The target is a biotin/lipoyl-binding protein from bacteria, and the sequence may be one domain of it.

Target sequence: MPGFIRKVLVVNGQTVKKGDRLAVLEAMKMEHALTAPFDGIVKQVFFKEGDRVGQDEIIVKLEAEAKKTT

Starting binder, a nanobody numbered sequentially along its chain: EVQLVESGGGLVQAGDSLRLSCTASGRISSGADMAWFRQAPGKEREFVSVINWLSRSTDYADSVRGRFSISADSAKNTVYLQMNSLKPEDTAVYYCAVREPVLGINTNAEKLFEHWGQGTQVTVSS

Every structure and every outcome described here comes from computational prediction; no assay has measured any of this binding.

## Trial 1: V102S

V102 sits in CDR3, the third binding loop of the nanobody, where its side chain packs against I58 and K61 of the target. The swap replaces it with serine, which is smaller and polar. By the score, the mutant is inferior, and the starting design remains the running best. The model no longer places residue 102 with confidence. A likely reason is the loss of greasy surface beside I58.

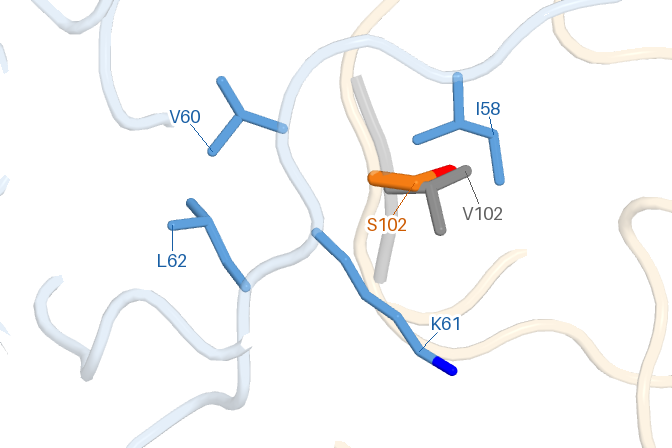
Close-up of V102S, with the old side chain in gray, the new one in orange and target residues I58, V60, K61 and L62 in blue. In every panel, a dashed line is a polar contact in that particular model; only those that persist from model to model count as bonds in the text.

## Trial 2: P101F

One position earlier in CDR3, P101 lies against target residues F38 and L62, and its backbone hydrogen-bonds with the backbone of L62. Phenylalanine brings a larger, aromatic side chain. The swap is predicted to be tolerated, with no real change, so it is not carried forward. F101 keeps both contacts and the backbone bond and adds P37, while the neighboring E100 loses its packing on K61. The gain and the loss may roughly cancel.

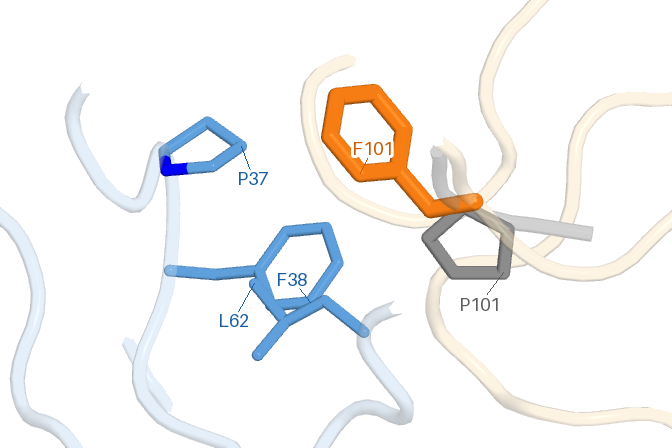
Close-up of P101F beside target residues P37, F38 and L62.

## Trial 3: N52I + E100S

N52, in CDR2, only grazes the target's F38. E100, in CDR3, packs along K61. This mutant makes the first residue greasy and strips the charge from the second. The pair is computed to be unfavorable, and the running best is unchanged. Neither new side chain is placed confidently. Serine cannot offer K61 a negative charge, which may contribute, but the two swaps are not separated here.

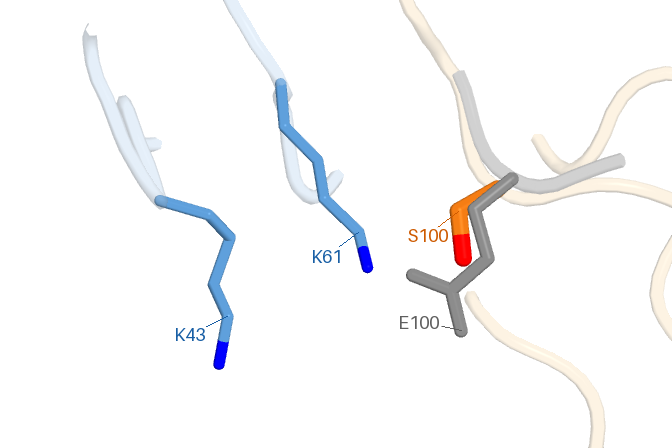
Close-up of E100S beside target residues K43 and K61.

## Trial 4: S30M + E100S

E100S appears again, now with a CDR1 swap. S30 makes only marginal contact with the target's A64 and E65, and methionine there is longer and greasier; E100 still starts out packed on K61. Together the swaps are expected to reduce affinity, and neither is kept. Both new residues lack a confident placement. Losing the acidic side chain near K61 is again a plausible factor, though still not an isolated one.

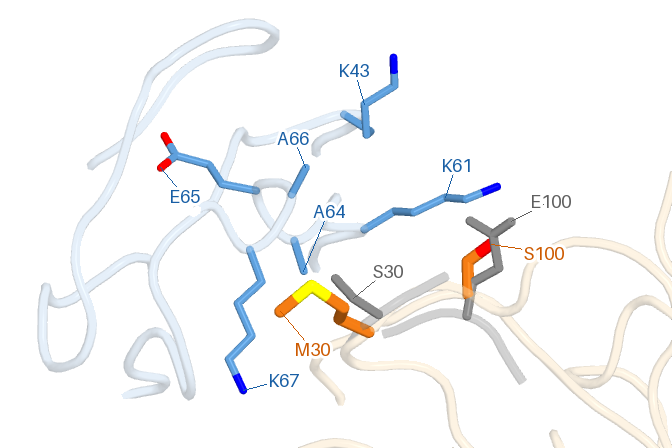
Close-up of S30M and E100S, with target residues K43, K61, A64, E65, A66 and K67.

## Trial 5: L103T + K111R

L103 packs its side chain on the target's L22 and L34, while its backbone bonds with those of I59 and V60. Further along CDR3, K111 packs on D56. The mutant puts a smaller, more polar threonine at 103 and keeps the positive charge at 111 with arginine. It is inferior by the score, so the running best stands. Neither residue is confidently placed. Since the charge at 111 is preserved, the poorer greasy fit at 103 is the likelier cause, but the pair leaves this open.

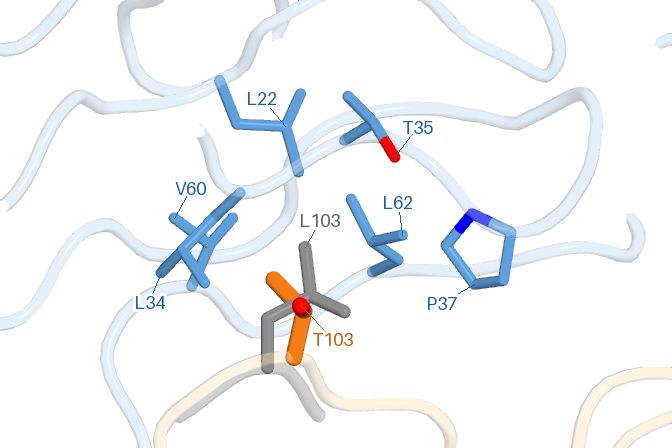
Close-up of L103T near target residues L22, L34, T35, P37, V60 and L62.

## Trial 6: S29D

S29 lies in CDR1 and makes no steady contact with the target. Aspartate adds a negative charge at the edge of the interface, close to the target's own acidic E63. The swap is predicted to be advantageous, and D29 is carried forward. Its side chain hydrogen-bonds to the backbone of A64, and E100 now forms a salt bridge with K61 in place of simple packing. These polar contacts probably outweigh the repulsion from E63.

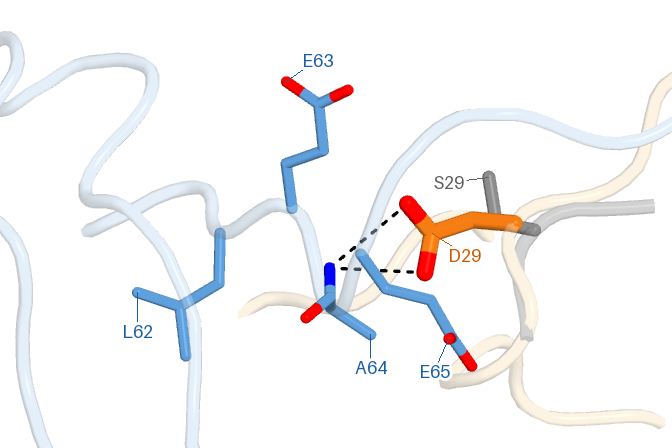
Close-up of S29D with target residues L62, E63, A64 and E65.

## Trial 7: V102S + L103M

On the D29 background, V102 packs on I58 and K61, and L103 reaches L22, L34, P37 and L62 while keeping its backbone bonds with I59 and V60. The mutant combines serine at 102 with methionine, another greasy residue, at 103. Its predicted standing is essentially level with the running best, which is retained. S102 holds both of its contacts; M103 keeps L22, P37 and the backbone bonds but gives up L34 and L62. The salt bridge to K61 passes from E100 to E114. Methionine's greasy character may explain why so much survives.

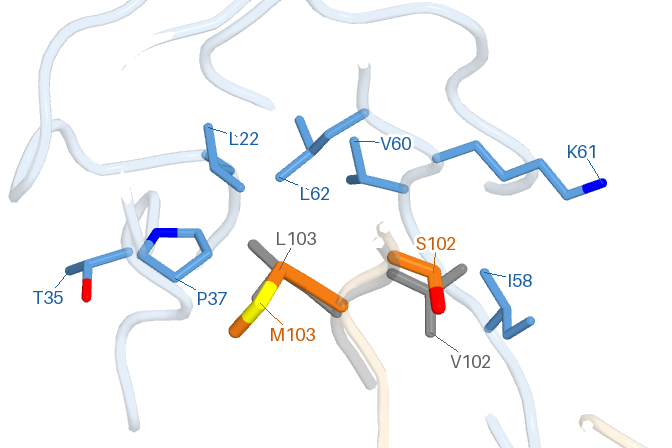
Close-up of V102S and L103M with target residues L22, T35, P37, I58, V60, K61 and L62.

## Trial 8: A109F + L112N

Both positions are in the later part of CDR3: A109 packs on the target's D56, and L112 on I58. One swap introduces a large aromatic ring, the other a polar amide. The combination is expected to enhance affinity, and both swaps join the running best. F109 still packs on D56. N112 keeps I58 and adds a side-chain hydrogen bond to the backbone of D56, while K111 gains a salt bridge with D56. E100 loses its salt bridge with K61. The denser polar network around D56 is a reasonable explanation, with credit shared between the swaps.

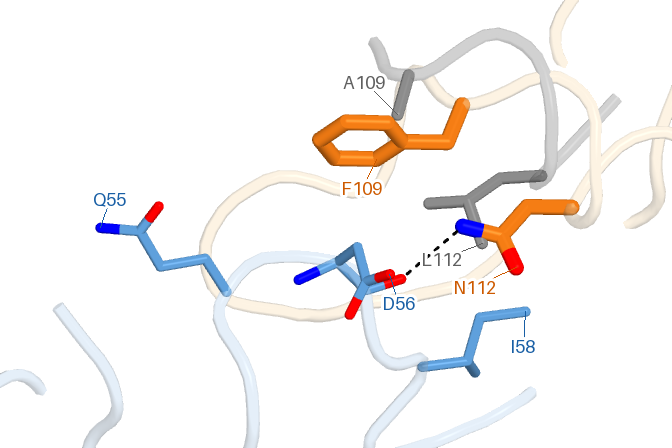
Close-up of A109F and L112N around target residues Q55, D56 and I58.

## Trial 9: D29Y + I105L

D29 packs on A64 and hydrogen-bonds to its backbone, despite the nearby like charge of E63. I105, in CDR3, packs on L25 and Q55. The mutant carries tyrosine at 29 and leucine, a close relative of isoleucine, at 105. It is computed to be unfavorable, and the running best is unchanged. Y29 has no steady target contact and L105 only skims Q55, although L103 gains packing on V60. Lost contacts at both positions fit the result.

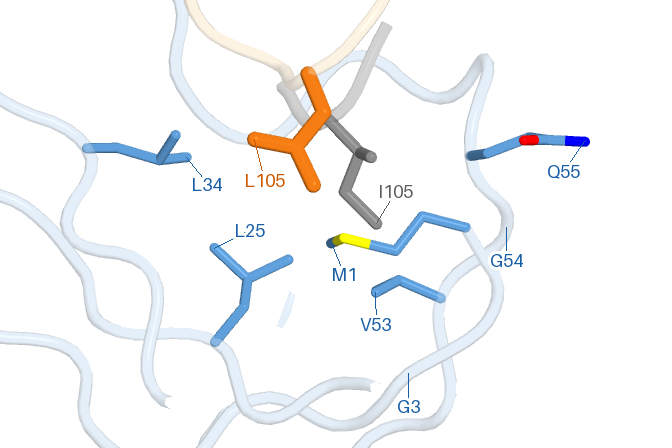
Close-up of I105L with target residues M1, G3, L25, L34, V53, G54 and Q55.

## Trial 10: N52E + F109I

N52 still has only a marginal contact with F38, and F109 packs on D56. Here glutamate adds a charge in CDR2, and isoleucine replaces the aromatic ring in CDR3. By the score this mutant is inferior, and neither swap is retained. E52 merely brushes P37. I109 still packs on D56, but K111 loses both its packing and its salt bridge there. I105 gains contacts with V53 and E57, and N106 trades its backbone bond with Q55 for a hydrogen bond to D56. The lost charge pairing may matter most.

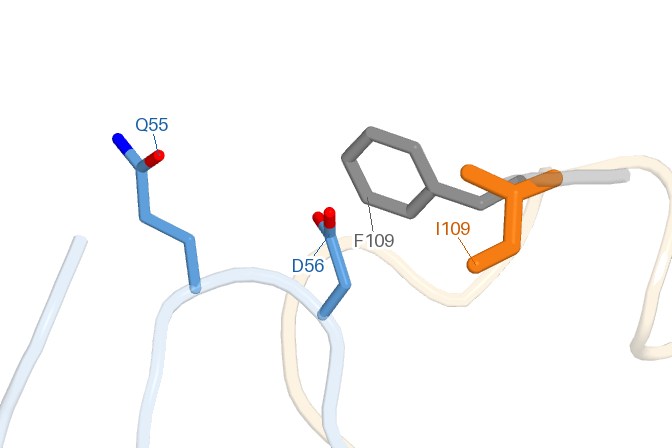
Close-up of F109I beside target residues Q55 and D56.

## Trial 11: G26L

G26 is a CDR1 residue with no steady target contact. Leucine gives this position a bulky side chain where there was none. The swap is predicted to be severely damaging, so glycine stays. L26 makes no steady contact either, and the interface contacts do not explain the size of the drop. One possibility is that the added bulk disturbs the loop itself.

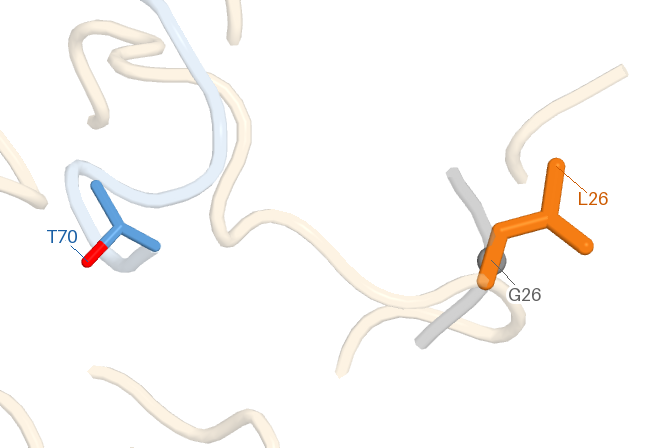
Close-up of G26L, with target residue T70 drawn.

## Trial 12: V102A + G104A

V102 packs on I58 and K61, and G104 lies lightly against the target's L34, E57 and I59. Alanine trims the first side chain and adds a methyl group at the second. The pair is expected to reduce affinity greatly, and the running best stands. Neither alanine is placed with confidence. Lack of room at 104 could be responsible, but the reduced packing at 102 changes at the same time.

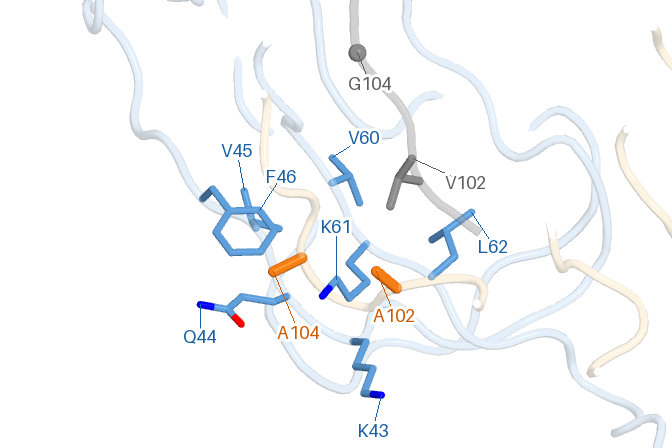
Close-up of V102A and G104A, laid onto the earlier design's pose, with target residues K43, Q44, V45, F46, V60, K61 and L62.

## Trial 13: D29S + G104D

This mutant returns position 29 to serine, removing the side chain that bonds to the backbone of A64, and places a charged aspartate at 104, beside L34, E57 and I59. It is far inferior by the score and is not carried forward. Neither residue has a confident placement. An added negative charge near E57 would be unwelcome, as would extra bulk, though the loss of D29 may also contribute.

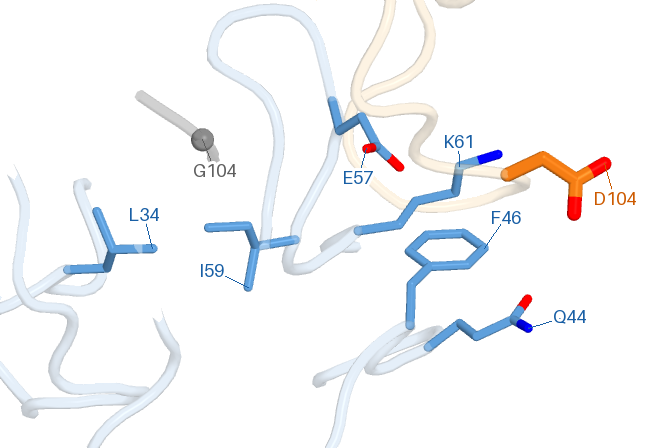
Close-up of G104D, laid onto the earlier design's pose, with target residues L34, Q44, F46, E57, I59 and K61.

## Trial 14: L103R + F109V

L103 packs on L22 and L34 and holds backbone bonds with I59 and V60; F109 packs on D56. Arginine puts a long, charged side chain at 103, and valine a smaller greasy one at 109. The result is computed to be strongly unfavorable, leaving the running best as it was. The model places neither new residue confidently. A positive charge suits the greasy surroundings of L22 and L34 poorly, which probably accounts for part of the loss.

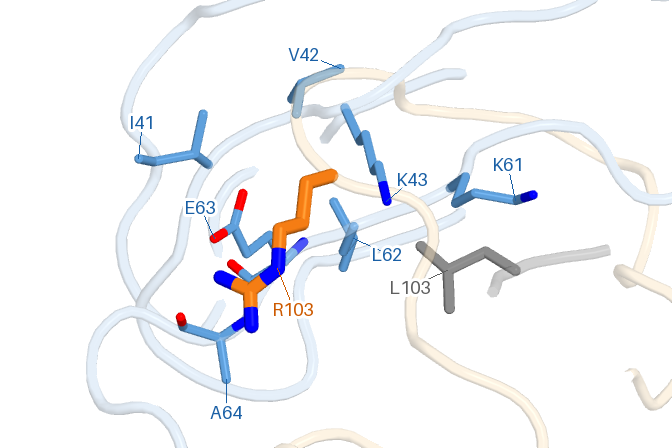
Close-up of L103R, laid onto the earlier design's pose, with target residues I41, V42, K43, K61, L62, E63 and A64.

## Trial 15: E100D + G104L

In the running best, E100 now forms a salt bridge with K43, and G104 touches L34, E57 and I59 only lightly. Aspartate keeps the charge at 100 on a shorter side chain, while leucine adds considerable bulk at 104. This pair is predicted to be highly damaging, and neither swap is kept. Both residues lose confident placement. With the charge conserved at 100, crowding at 104 is the more likely culprit, though not a proven one.

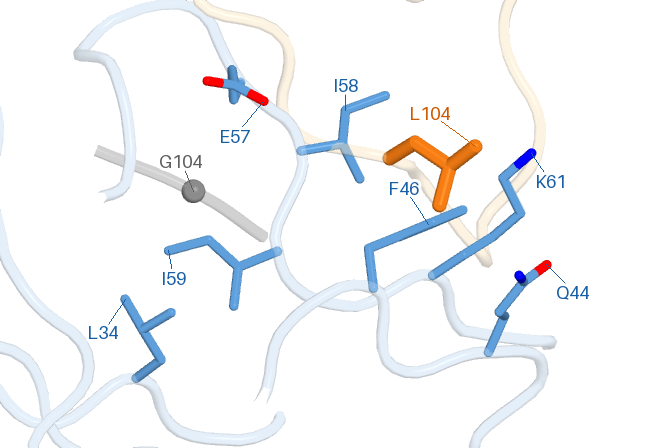
Close-up of G104L, laid onto the earlier design's pose, with target residues L34, Q44, F46, E57, I58, I59 and K61.

## Trial 16: V102S + N108Y

Serine returns at 102, where valine packs on I58 and K61, this time alongside tyrosine at 108, a CDR3 position with no steady target contact. The mutant is superior by the score, and both swaps are carried forward. S102 keeps I58 but not K61, and Y108 makes no steady target contact. L103 also loses L34, and I105 loses Q55. The contacts therefore do not explain the gain; an effect of Y108 on the loop is possible but unseen.

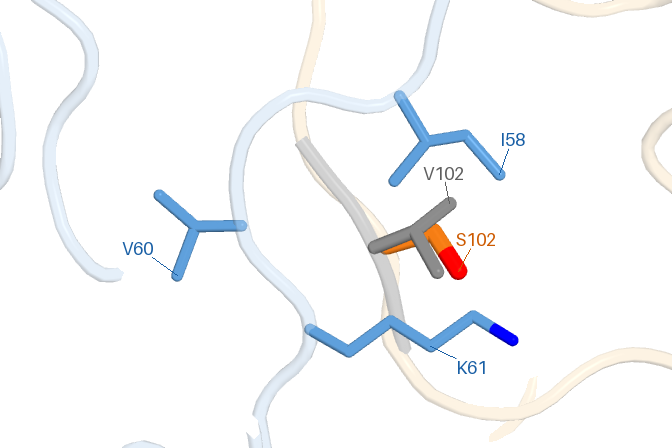
Close-up of V102S with target residues I58, V60 and K61.

## Trial 17: I105M + T107I

I105 packs on L25, and T107 on I58. Methionine gives the first position a longer, flexible greasy side chain, and isoleucine makes the second greasier. Together they are predicted to be advantageous, and both enter the running best. M105 reaches L25, A27 and Q55, while I107 covers D56, E57 and I58. L103 regains L34 but loses L62, N106 adds packing on Q55, and N112 no longer packs on I58. Broader greasy contact at 105 and 107 is the likely benefit.

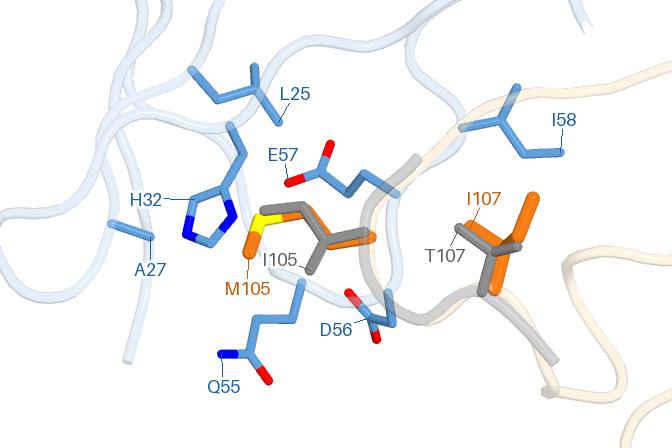
Close-up of I105M and T107I with target residues L25, A27, H32, Q55, D56, E57 and I58.

## Trial 18: D29H + E100G

D29 packs on E63 and A64 and bonds to the backbone of A64. E100 packs on K43 and forms salt bridges with both K43 and K61. Histidine replaces the first acid, and glycine removes the second side chain entirely. The mutant is expected to reduce affinity severely, so the running best keeps both acids. Neither new residue is confidently placed. Losing the negative charge that faces two lysines is a probable cause, though D29 changes too.

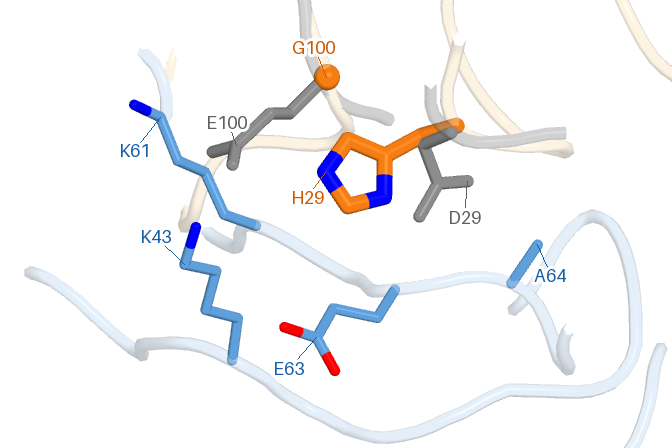
Close-up of D29H and E100G, laid onto the earlier design's pose, with target residues K43, K61, E63 and A64.

## The final design

The overall best is the mutant from Trial 17, which carries S29D, V102S, I105M, T107I, N108Y, A109F and L112N. It is predicted to be far superior to the starting design.

Final binder sequence: EVQLVESGGGLVQAGDSLRLSCTASGRIDSGADMAWFRQAPGKEREFVSVINWLSRSTDYADSVRGRFSISADSAKNTVYLQMNSLKPEDTAVYYCAVREPSLGMNIYFEKNFEHWGQGTQVTVSS

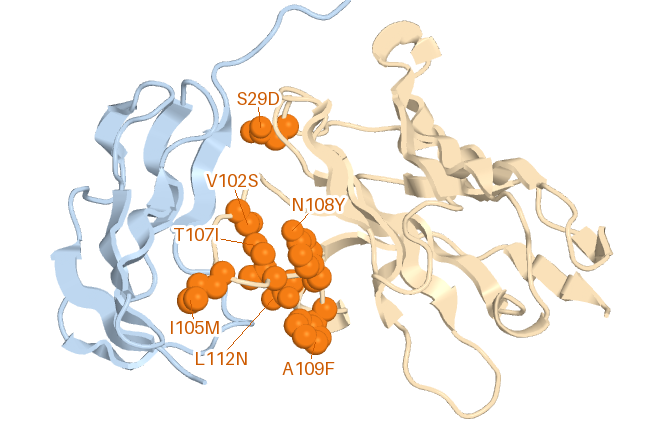
The whole final complex, with the target in pale blue, the binder in pale orange and the side chains that differ from the start as orange spheres.

## What this target wants from a binder

The predictions favor a CDR3-led interface with greasy side chains at its center. Position 103 needs one to meet L22 and L34: methionine is tolerated alongside V102S, while the pairs containing threonine or arginine fare worse. Methionine at 105 and isoleucine at 107 suit the surface from L25 to I58, although they were tried only together. P101 covers F38 and L62, and phenylalanine does about as well there.

Around this center, charge and polarity matter. An acid at 100 can face K43 and K61; every mutant altering it fares worse, but always with a second swap. Aspartate at 29 helps on its own by bonding to the backbone of A64. Near D56, K111, N112 and F109 form a favorable group whose separate contributions are unresolved.

The predictions advise against bulk at G26, and probably at G104, where every swap tried belongs to a far inferior pair. Position 102 depends on context: serine alone is unfavorable in the starting design, yet it belongs to the final one.